Engineer: A binder has to pay for stripping water from a surface of helices, strands and loops, where greasy side chains lie among charges and exposed backbone. Which side chains suit such a site on this DUF4189 domain-containing protein?

The target sequence is: MLRILQTAIVSMALLAGTAMAQSAPQYWVTYAHDTKTGAWGLGWGKTDRQATINDALSRCAKPGCKSGDVTLARCIAAAQGTQGGPWFAAGNDANTAQGHAMRFCRNGGAGSTCEVQAVRCGG

The starting nanobody is: EVQLVESGGGLVQPGGSLTLSCAASGFTFSDFPMAWYRQAPGKKRELVAFIFNNGGTDYMDSVKGRFTISRDNAKNSVYLQMNSLRAEDTAVYYCAAMNGYFMPYSWGQGTLVTVSS

Modelled complex:
């Protein structure tokens, strides 16, 4: 009864179910920073690591720009205050990225002067 | 030209101790949080410990209580004191300058720690 029905119908249903599944895109984020000039740029929203690096470097736009490590994340933020930085952080939402960037900024010596300078998210 | 040079690795018995050192040059050392990462064969490089500019620290759970990160801004140096070493601590240890949270800006060449009886 159920075994005969399941052999034909269940196999067709499982194949149809698996064909409809889609995974979320894996976005990369990174930053670039020129520590001599203070220039910086973010790369985000791309599925290719090198394209993400190139995006950050092009936005930093100085000969001394160097990228940080790329990370799988939807969002990246930059924070800065009157001392040190800018400070960067990835996160899978804007609030997480901003919170981590602000933590770096505050502990990097700028304390209450820290402000989020940018948040960028893919997707 | 950012340079980070690790030293102090070696062969040590389980339960033993080592101090790793990292000498930094080519940047304003006091402006960067610093970290130690490690990579065992066939494993991803993982954060071990990091230290903020203001001296605040954080550690991975498996080394907490055994490892201590410290820095000396006057000497442009960061250290990792490793006590009660275990076989699973065997790895290449890397010094890193941090400009992003979990996103290193620059790496050293690494120093090998082998914990074996």
């Amino acid at each position: 009864m159920l075994r005969i029905l399941q052999t034909a119908i269940v196999s067709m249903a499982l194949l149809a179910g698996t064909a409809m599944a889609q995974s979320a895109p894996q976005y990369w984020v990174t930053y670039a920073h020129d520590t001599k000039t203070g220039a910086w740029g973010l790369g985000w929203g791309k599925t290719d690591r090198q394209a993400t690096i190139n995006d950050a470097l092009s936005r930093c736009a100085k000969p001394g720009c160097k990228s940080g490590d790329v990370t799988l994340a939807r969002c990246i933020a930059a924070a800065q205050g009157t001392q040190g930085g800018p400070w960067f952080a990835a996160g899978n939402d804007a609030n997480t990225a901003q919170g981590h960037a602000m933590r770096f900024c505050r502990n990097g010596g700028a304390g209450s002067t820290c402000e989020v300078q940018a948040v960028r998210c893919g997707g | 030209e950012v340079q980070l040079v690790e030293s102090g690795g070696g062969l040590v018995q389980p339960g033993g101790s080592l101090t790793l050192s990292c000498a930094a040059s080519g940047f304003t050392f006091s402006d960067f949080p610093m970290a130690w990462y490690r990579q065992a064969p066939g494993k991803k490089r993982e954060l071990v410990a990091f230290i903020f500019n203001n001296g605040g620290t954080d550690y991975m759970d498996s080394v907490k209580g055994r490892f201590t990160i410290s820095r000396d801004n006057a000497k442009n140096s960061v250290y990792l004191q490793m006590n009660s070493l275990r076989a699973e601590d065997t790895a290449v240890y890397y010094c890193a300058a941090m400009n992003g949270y979990f996103m290193p800006y620059s790496w050293g060449q690494g120093t090998l720690v082998t914990v074996s009886s």

Analyst: The structures and the direction of every binding change are computed, with no measurement to confirm them. Each candidate is made from and compared with the baseline, the best design so far. Replacements are always in the binder, and numbering is sequential along each chain, not by an antibody scheme.

Engineer: What about N99S with Y101N, in CDR3?

Analyst: Asn99 hydrogen-bonds to target His33 and Pro86. Tyr101 lies against target Ala89, His100 and Phe104 and bonds to Arg103. Both pair with the backbone of target Phe88. The candidate is predicted to bind far worse, with no reliable pose to show which replacement is responsible.

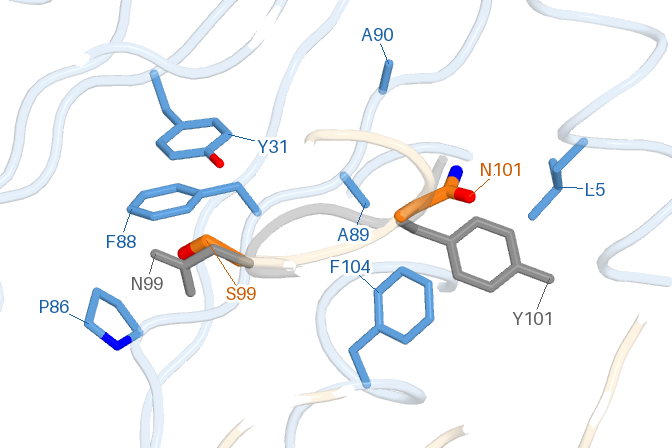
N99S and Y101N near target Tyr31, Phe88 and Phe104, with old side chains gray, new ones orange and target residues blue. Dashes in these pictures mark polar contacts in a single prediction; a bond that most other predictions lack is treated as absent in the text.

Engineer: And F32L with F50V?

Analyst: Phe32 in CDR1 grazes target Thr35 and Trp87, while Phe50 in CDR2 meets target Phe104. Predicted affinity decreases. The new contacts are uncertain, but valine may be too short to reach that target ring.

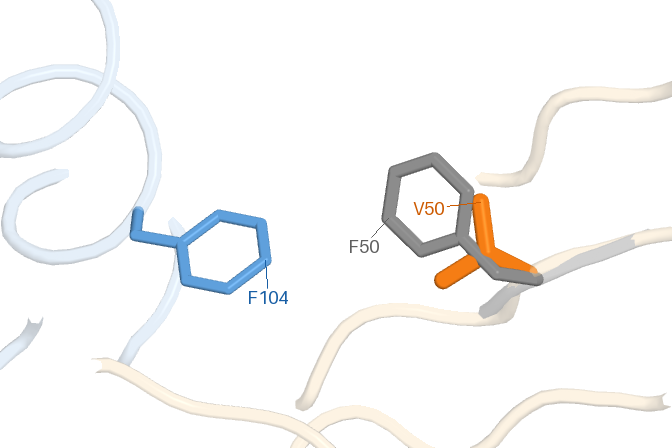
F50V overlaid on the baseline pose, beside target Phe104.

Engineer: How does F52R with Y105V fare?

Analyst: Phe52 in CDR2 rests on target Phe104 and Asn107. Tyr105 in CDR3 contacts target Tyr31, Thr35 and Lys66 and bonds to the His33 backbone. The predicted effect is strongly negative. No dependable complex emerges, and losing either ring could contribute.

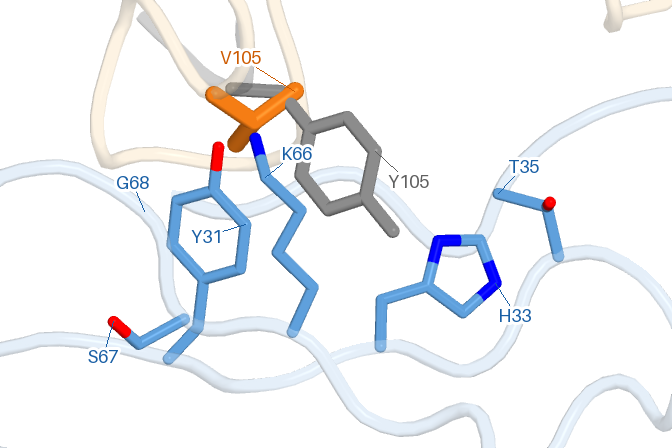
Y105V overlaid on the baseline pose, near target Tyr31, His33 and Lys66.

Engineer: What does M103D do alone?

Analyst: Met103 in CDR3 nestles among target Val29, Thr30, Tyr31 and Ile76. Predicted affinity decreases sharply. The binder cannot be placed confidently, plausibly because burying a charge in this largely nonpolar patch is costly.

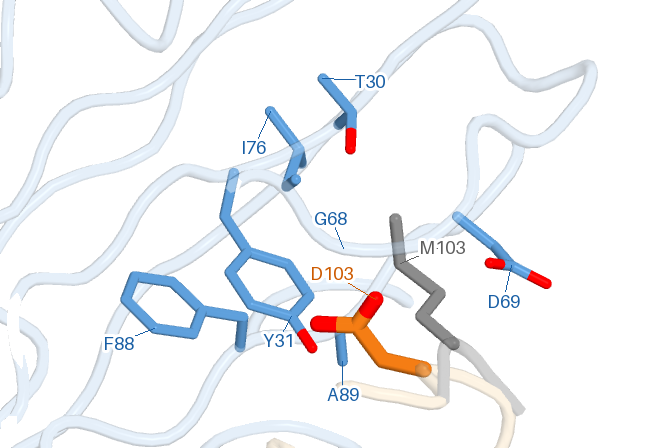
M103D overlaid on the baseline pose, near target Thr30, Tyr31 and Ile76.

Engineer: Take Y105N with S106R.

Analyst: Tyr105 spans target Tyr31, Thr35 and Lys66, and Ser106 only brushes that lysine. This pair is predicted to bind far worse. Its geometry is unresolved, though asparagine offers less packing surface and arginine might repel the lysine.

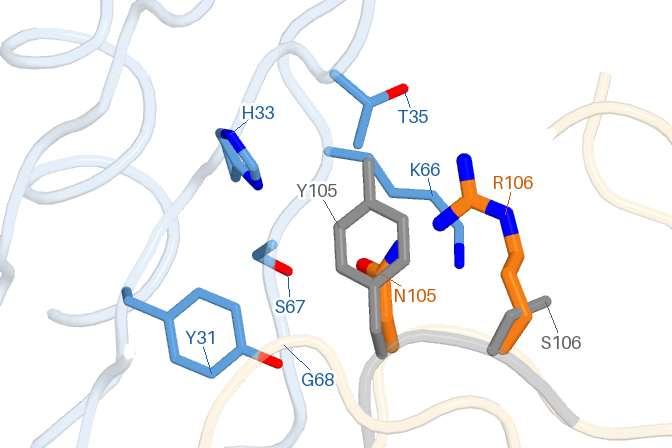
Y105N and S106R overlaid on the baseline pose, near target Tyr31, Thr35 and Lys66.

Engineer: What follows from F52T with N99F?

Analyst: Phe52 covers target Phe104 and Asn107, and Asn99 bonds to target His33, Pro86 and Phe88. The predicted effect is strongly negative, without a trustworthy pose. Threonine may cover too little, or phenylalanine may leave polar partners unsatisfied.

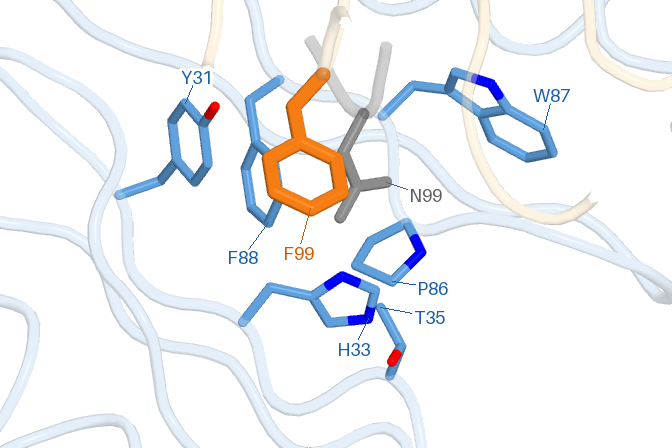
N99F near target His33, Pro86 and Phe88.

Engineer: And D31E with F52D?

Analyst: Asp31 in CDR1 hardly reaches target Trp87, whereas Phe52 sits against target Phe104 and Asn107. Predicted affinity decreases greatly, and no clear arrangement results. A charge beside the target's aromatic ring is a plausible cause, but it isn't isolated.

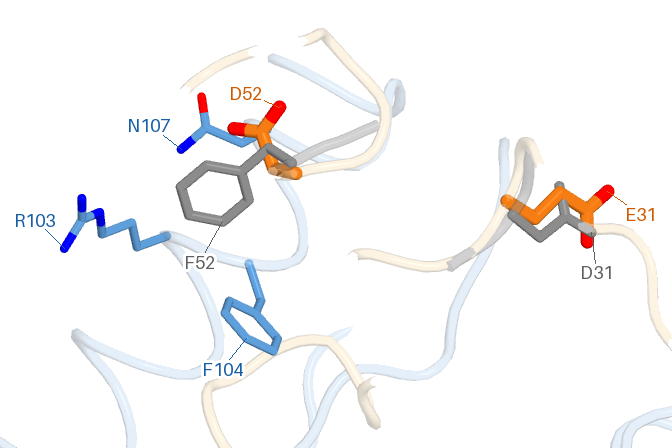
D31E and F52D overlaid on the baseline pose, with target Arg103, Phe104 and Asn107.

Engineer: What about N99R with Y101G?

Analyst: Asn99 bonds to target His33 and Pro86, and Tyr101 contacts target Ala89, His100, Arg103 and Phe104. This candidate is predicted to bind far better and becomes the baseline. Arg99 lies along target Tyr31, His33, Gly85 and Phe88. Gly101 loses the ring's contacts, yet both positions keep their backbone pairing with target Phe88. Arginine's reach may help, or removing the ring may ease that pairing, but their contributions can't be separated.

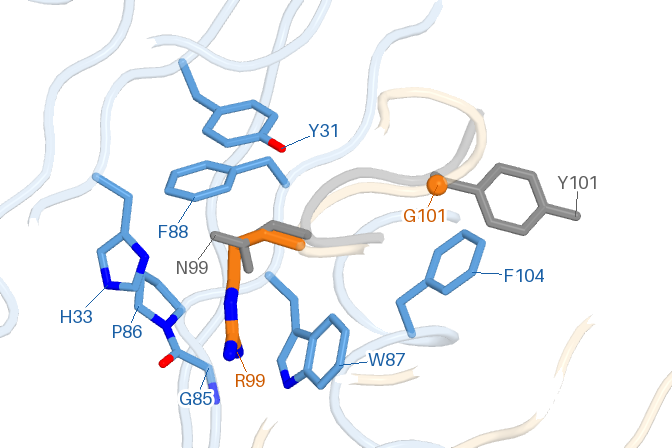
N99R and Y101G near target Tyr31, His33, Gly85 and Phe88.

Engineer: How does P33L with M103Q compare?

Analyst: Pro33 in CDR1 touches target Trp87, and Met103 fills the patch around target Val29, Tyr31 and Ile76. The predicted effect is strongly negative, leaving the pose uncertain. Glutamine may be too polar despite its similar length, or losing proline may reshape CDR1.

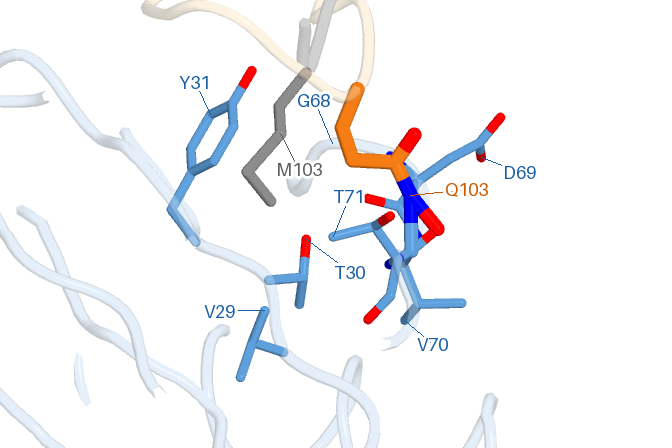
M103Q near target Val29, Tyr31 and Thr71.

Engineer: And F52L by itself?

Analyst: Phe52 contacts target Phe104 and Asn107. Predicted affinity decreases. Leu52 retains only the asparagine contact, suggesting that a hydrophobic side chain also needs phenylalanine's size and shape to reach the target ring.

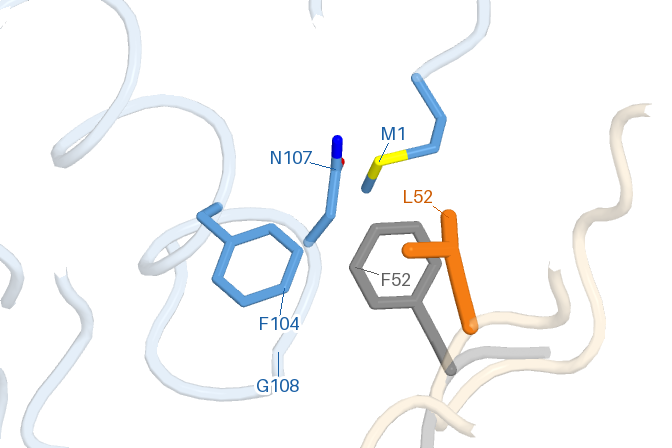
F52L beside target Phe104 and Asn107.

Engineer: What happens with P104R?

Analyst: Pro104 in CDR3 rests against target Asp69, and their backbones hydrogen-bond. The candidate is predicted to bind far worse, with no settled pose. Although arginine could in principle pair with aspartate, proline's rigidity probably matters more, by holding the loop in position.

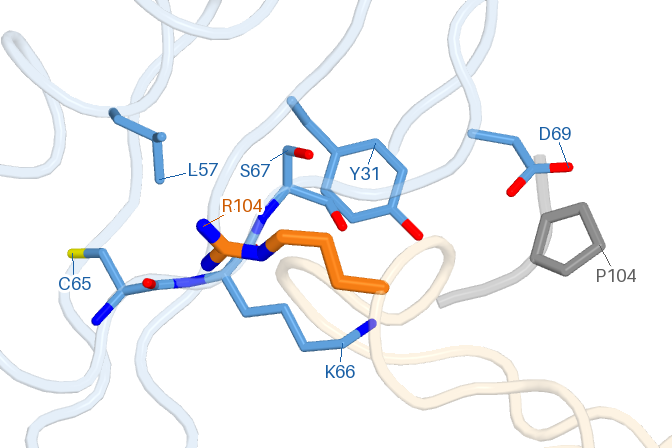
P104R overlaid on the baseline pose, near target Tyr31, Lys66 and Asp69.

Engineer: Consider G101A with Y105L.

Analyst: Gly101 pairs with the backbone of target Phe88, and Tyr105 contacts target Tyr31, His33, Thr35 and Lys66. The predicted effect is positive, so both replacements enter the baseline. Ala101 keeps the pairing and touches target Phe104, while Leu105 loses target His33 and Thr35. The added methyl group may outweigh that loss, though this pair alone can't establish it.

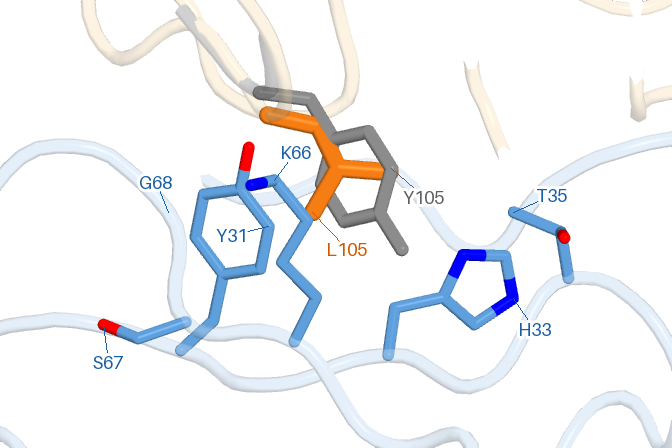
Y105L near target Tyr31, His33, Thr35 and Lys66.

Engineer: What about A101Y with M103P?

Analyst: Ala101 meets target Phe88 and Phe104. Met103 contacts target Val29, Thr30, Asp69 and Thr71, and also Tyr31, to which its backbone bonds. Predicted affinity decreases steeply. The binder shifts, and Tyr101 adds target His100, but Pro103 has only a backbone bond to target Asp69. Lost methionine packing, proline's constrained backbone or tyrosine's bulk could each contribute.

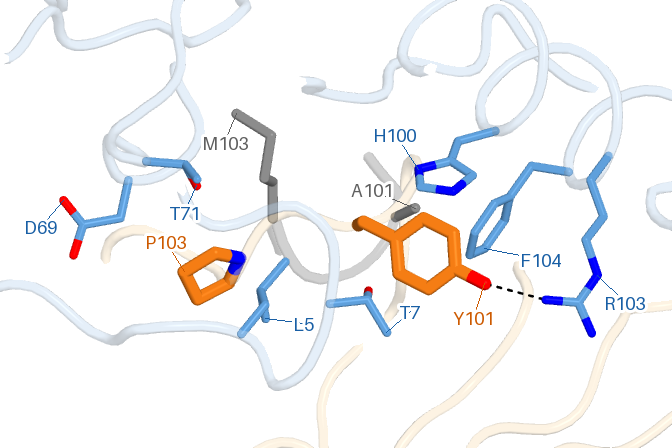
A101Y and M103P near target Asp69, His100 and Phe104.

Engineer: And D58E with R99K?

Analyst: Asp58 in CDR2 touches target Leu2, and Arg99 bonds to the backbone of target Gly85 and Pro86. The predicted effect is strongly negative. Glu58 gains a salt bridge to target Arg103, but Lys99 loses those bonds. Arginine's branched hydrogen-bonding tip may therefore matter beyond its charge, although Glu58 could share the blame.

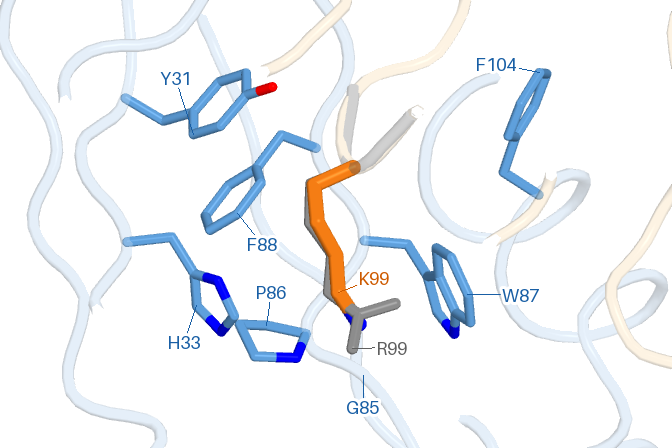
R99K near target Gly85, Pro86 and Phe88.

Engineer: How about D31P with D58E?

Analyst: Asp31 has no consistent target partner, and Asp58 lies against target Leu2. This candidate is predicted to bind far worse and has no reliable placement. The contacts don't explain why.

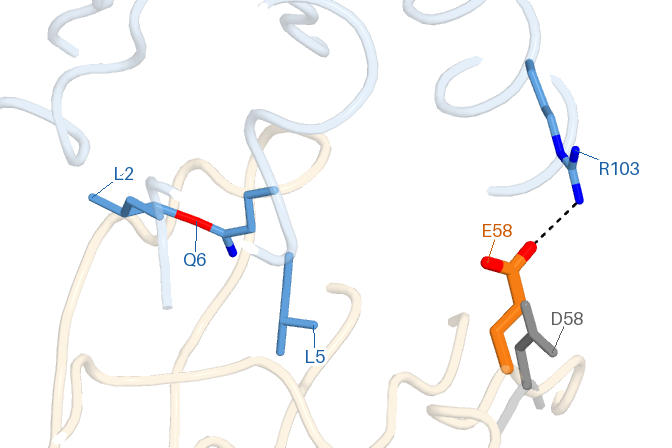
D58E near target Leu2, Leu5 and Arg103.

Engineer: What does F52H with N54M give?

Analyst: Phe52 leans on target Phe104 and Asn107, while nearby Asn54 skims target Asn107 and Gly109. There is a large decrease in predicted affinity. The pose moves, Met54 meets target Gly109, and His52 loses target Phe104, as leucine did. A smaller, more polar ring may suit this helix poorly, though Met54 could also contribute.

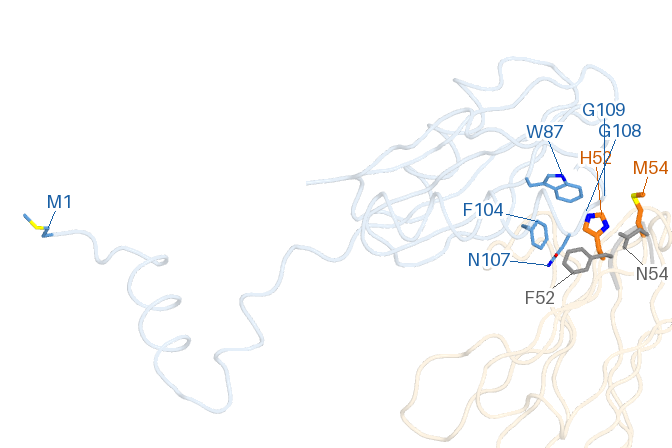
F52H and N54M near target Phe104, Asn107 and Gly109.

Engineer: And L105Y alone?

Analyst: Leu105 contacts target Tyr31 and Lys66. Predicted affinity increases, and this becomes the baseline. Tyr105 regains target His33 and Thr35, including a hydrogen bond to the His33 backbone, so its ring and hydroxyl probably both help. This candidate differs from the earlier Arg99 and Gly101 baseline only by G101A, which supports a benefit from alanine itself.

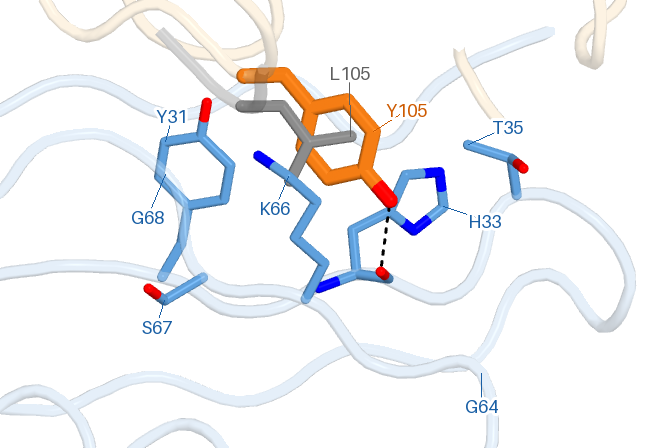
L105Y near target Tyr31, His33, Thr35 and Lys66.

Engineer: What about G100V?

Analyst: Gly100 in CDR3 makes only glancing contact with target Tyr31, Phe88 and Phe104. The predicted effect is strongly negative. No convincing pose forms, perhaps because valine crowds those rings or cannot adopt glycine's backbone angles.

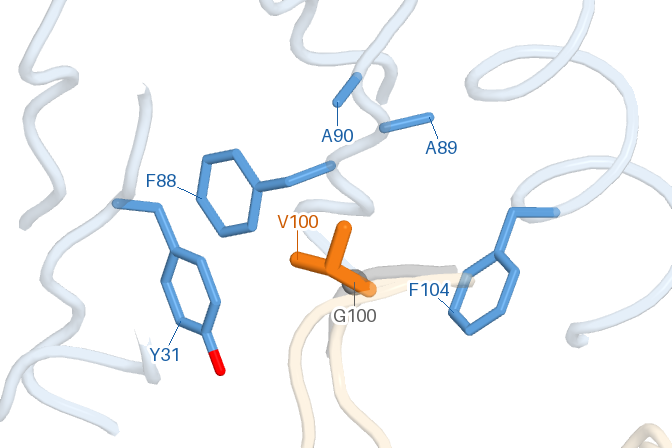
G100V overlaid near target Tyr31, Phe88 and Phe104.

Engineer: And M103L?

Analyst: Met103 reaches target Val29, Thr30, Tyr31, Asp69, Thr71 and Ile76. The candidate is predicted to bind far worse. Leu103 contacts target Tyr31, Phe88 and Ala89 in a displaced pose, and other binder residues lose contacts with target Leu2 and Leu5. The patch seems to need methionine's flexible, unbranched shape as well as its hydrophobicity.

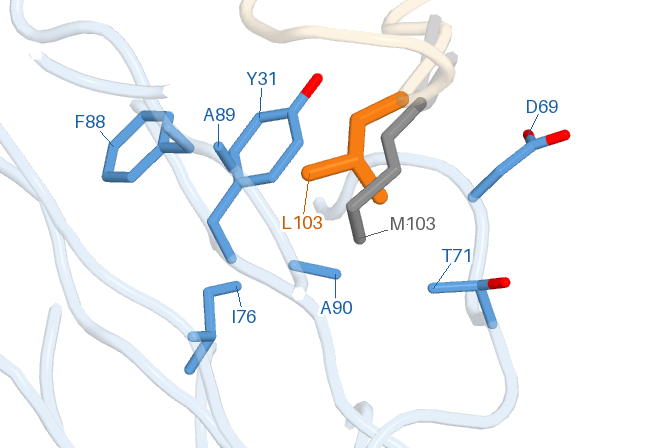
M103L near target Tyr31, Ile76, Phe88 and Ala89.

Engineer: Which candidate ranks highest overall?

Analyst: The one carrying N99R and Y101A relative to the start, which it is predicted to far exceed in affinity. Its sequence is: EVQLVESGGGLVQPGGSLTLSCAASGFTFSDFPMAWYRQAPGKKRELVAFIFNNGGTDYMDSVKGRFTISRDNAKNSVYLQMNSLRAEDTAVYYCAAMRGAFMPYSWGQGTLVTVSS

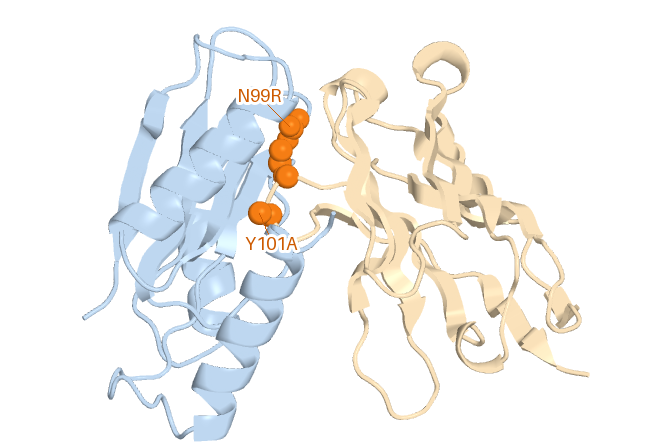
The final complex, with the target pale blue, the binder pale orange and the side chains from N99R and Y101A as orange spheres.

Engineer: So what does this target want from a binder?

Analyst: The predictions favor a CDR3 whose backbone bonds to target Phe88, Tyr31 and Asp69. Within that loop, they favor arginine at 99 to reach the target backbone around Pro86, glycine at 100 and a small alanine at 101. Flexible methionine at 103 suits the target's Val29 and Ile76 patch, with proline at 104 and a hydrogen-bonding tyrosine at 105. In CDR2, they favor phenylalanine against target Phe104 at position 52 and, less certainly, at 50.

They disfavor bulk at 100, charge or branching at 103, arginine at 104, and smaller or polar side chains at 52. Even replacements that keep a residue hydrophobic can lower predicted affinity here, so shape deserves as much attention as chemical class.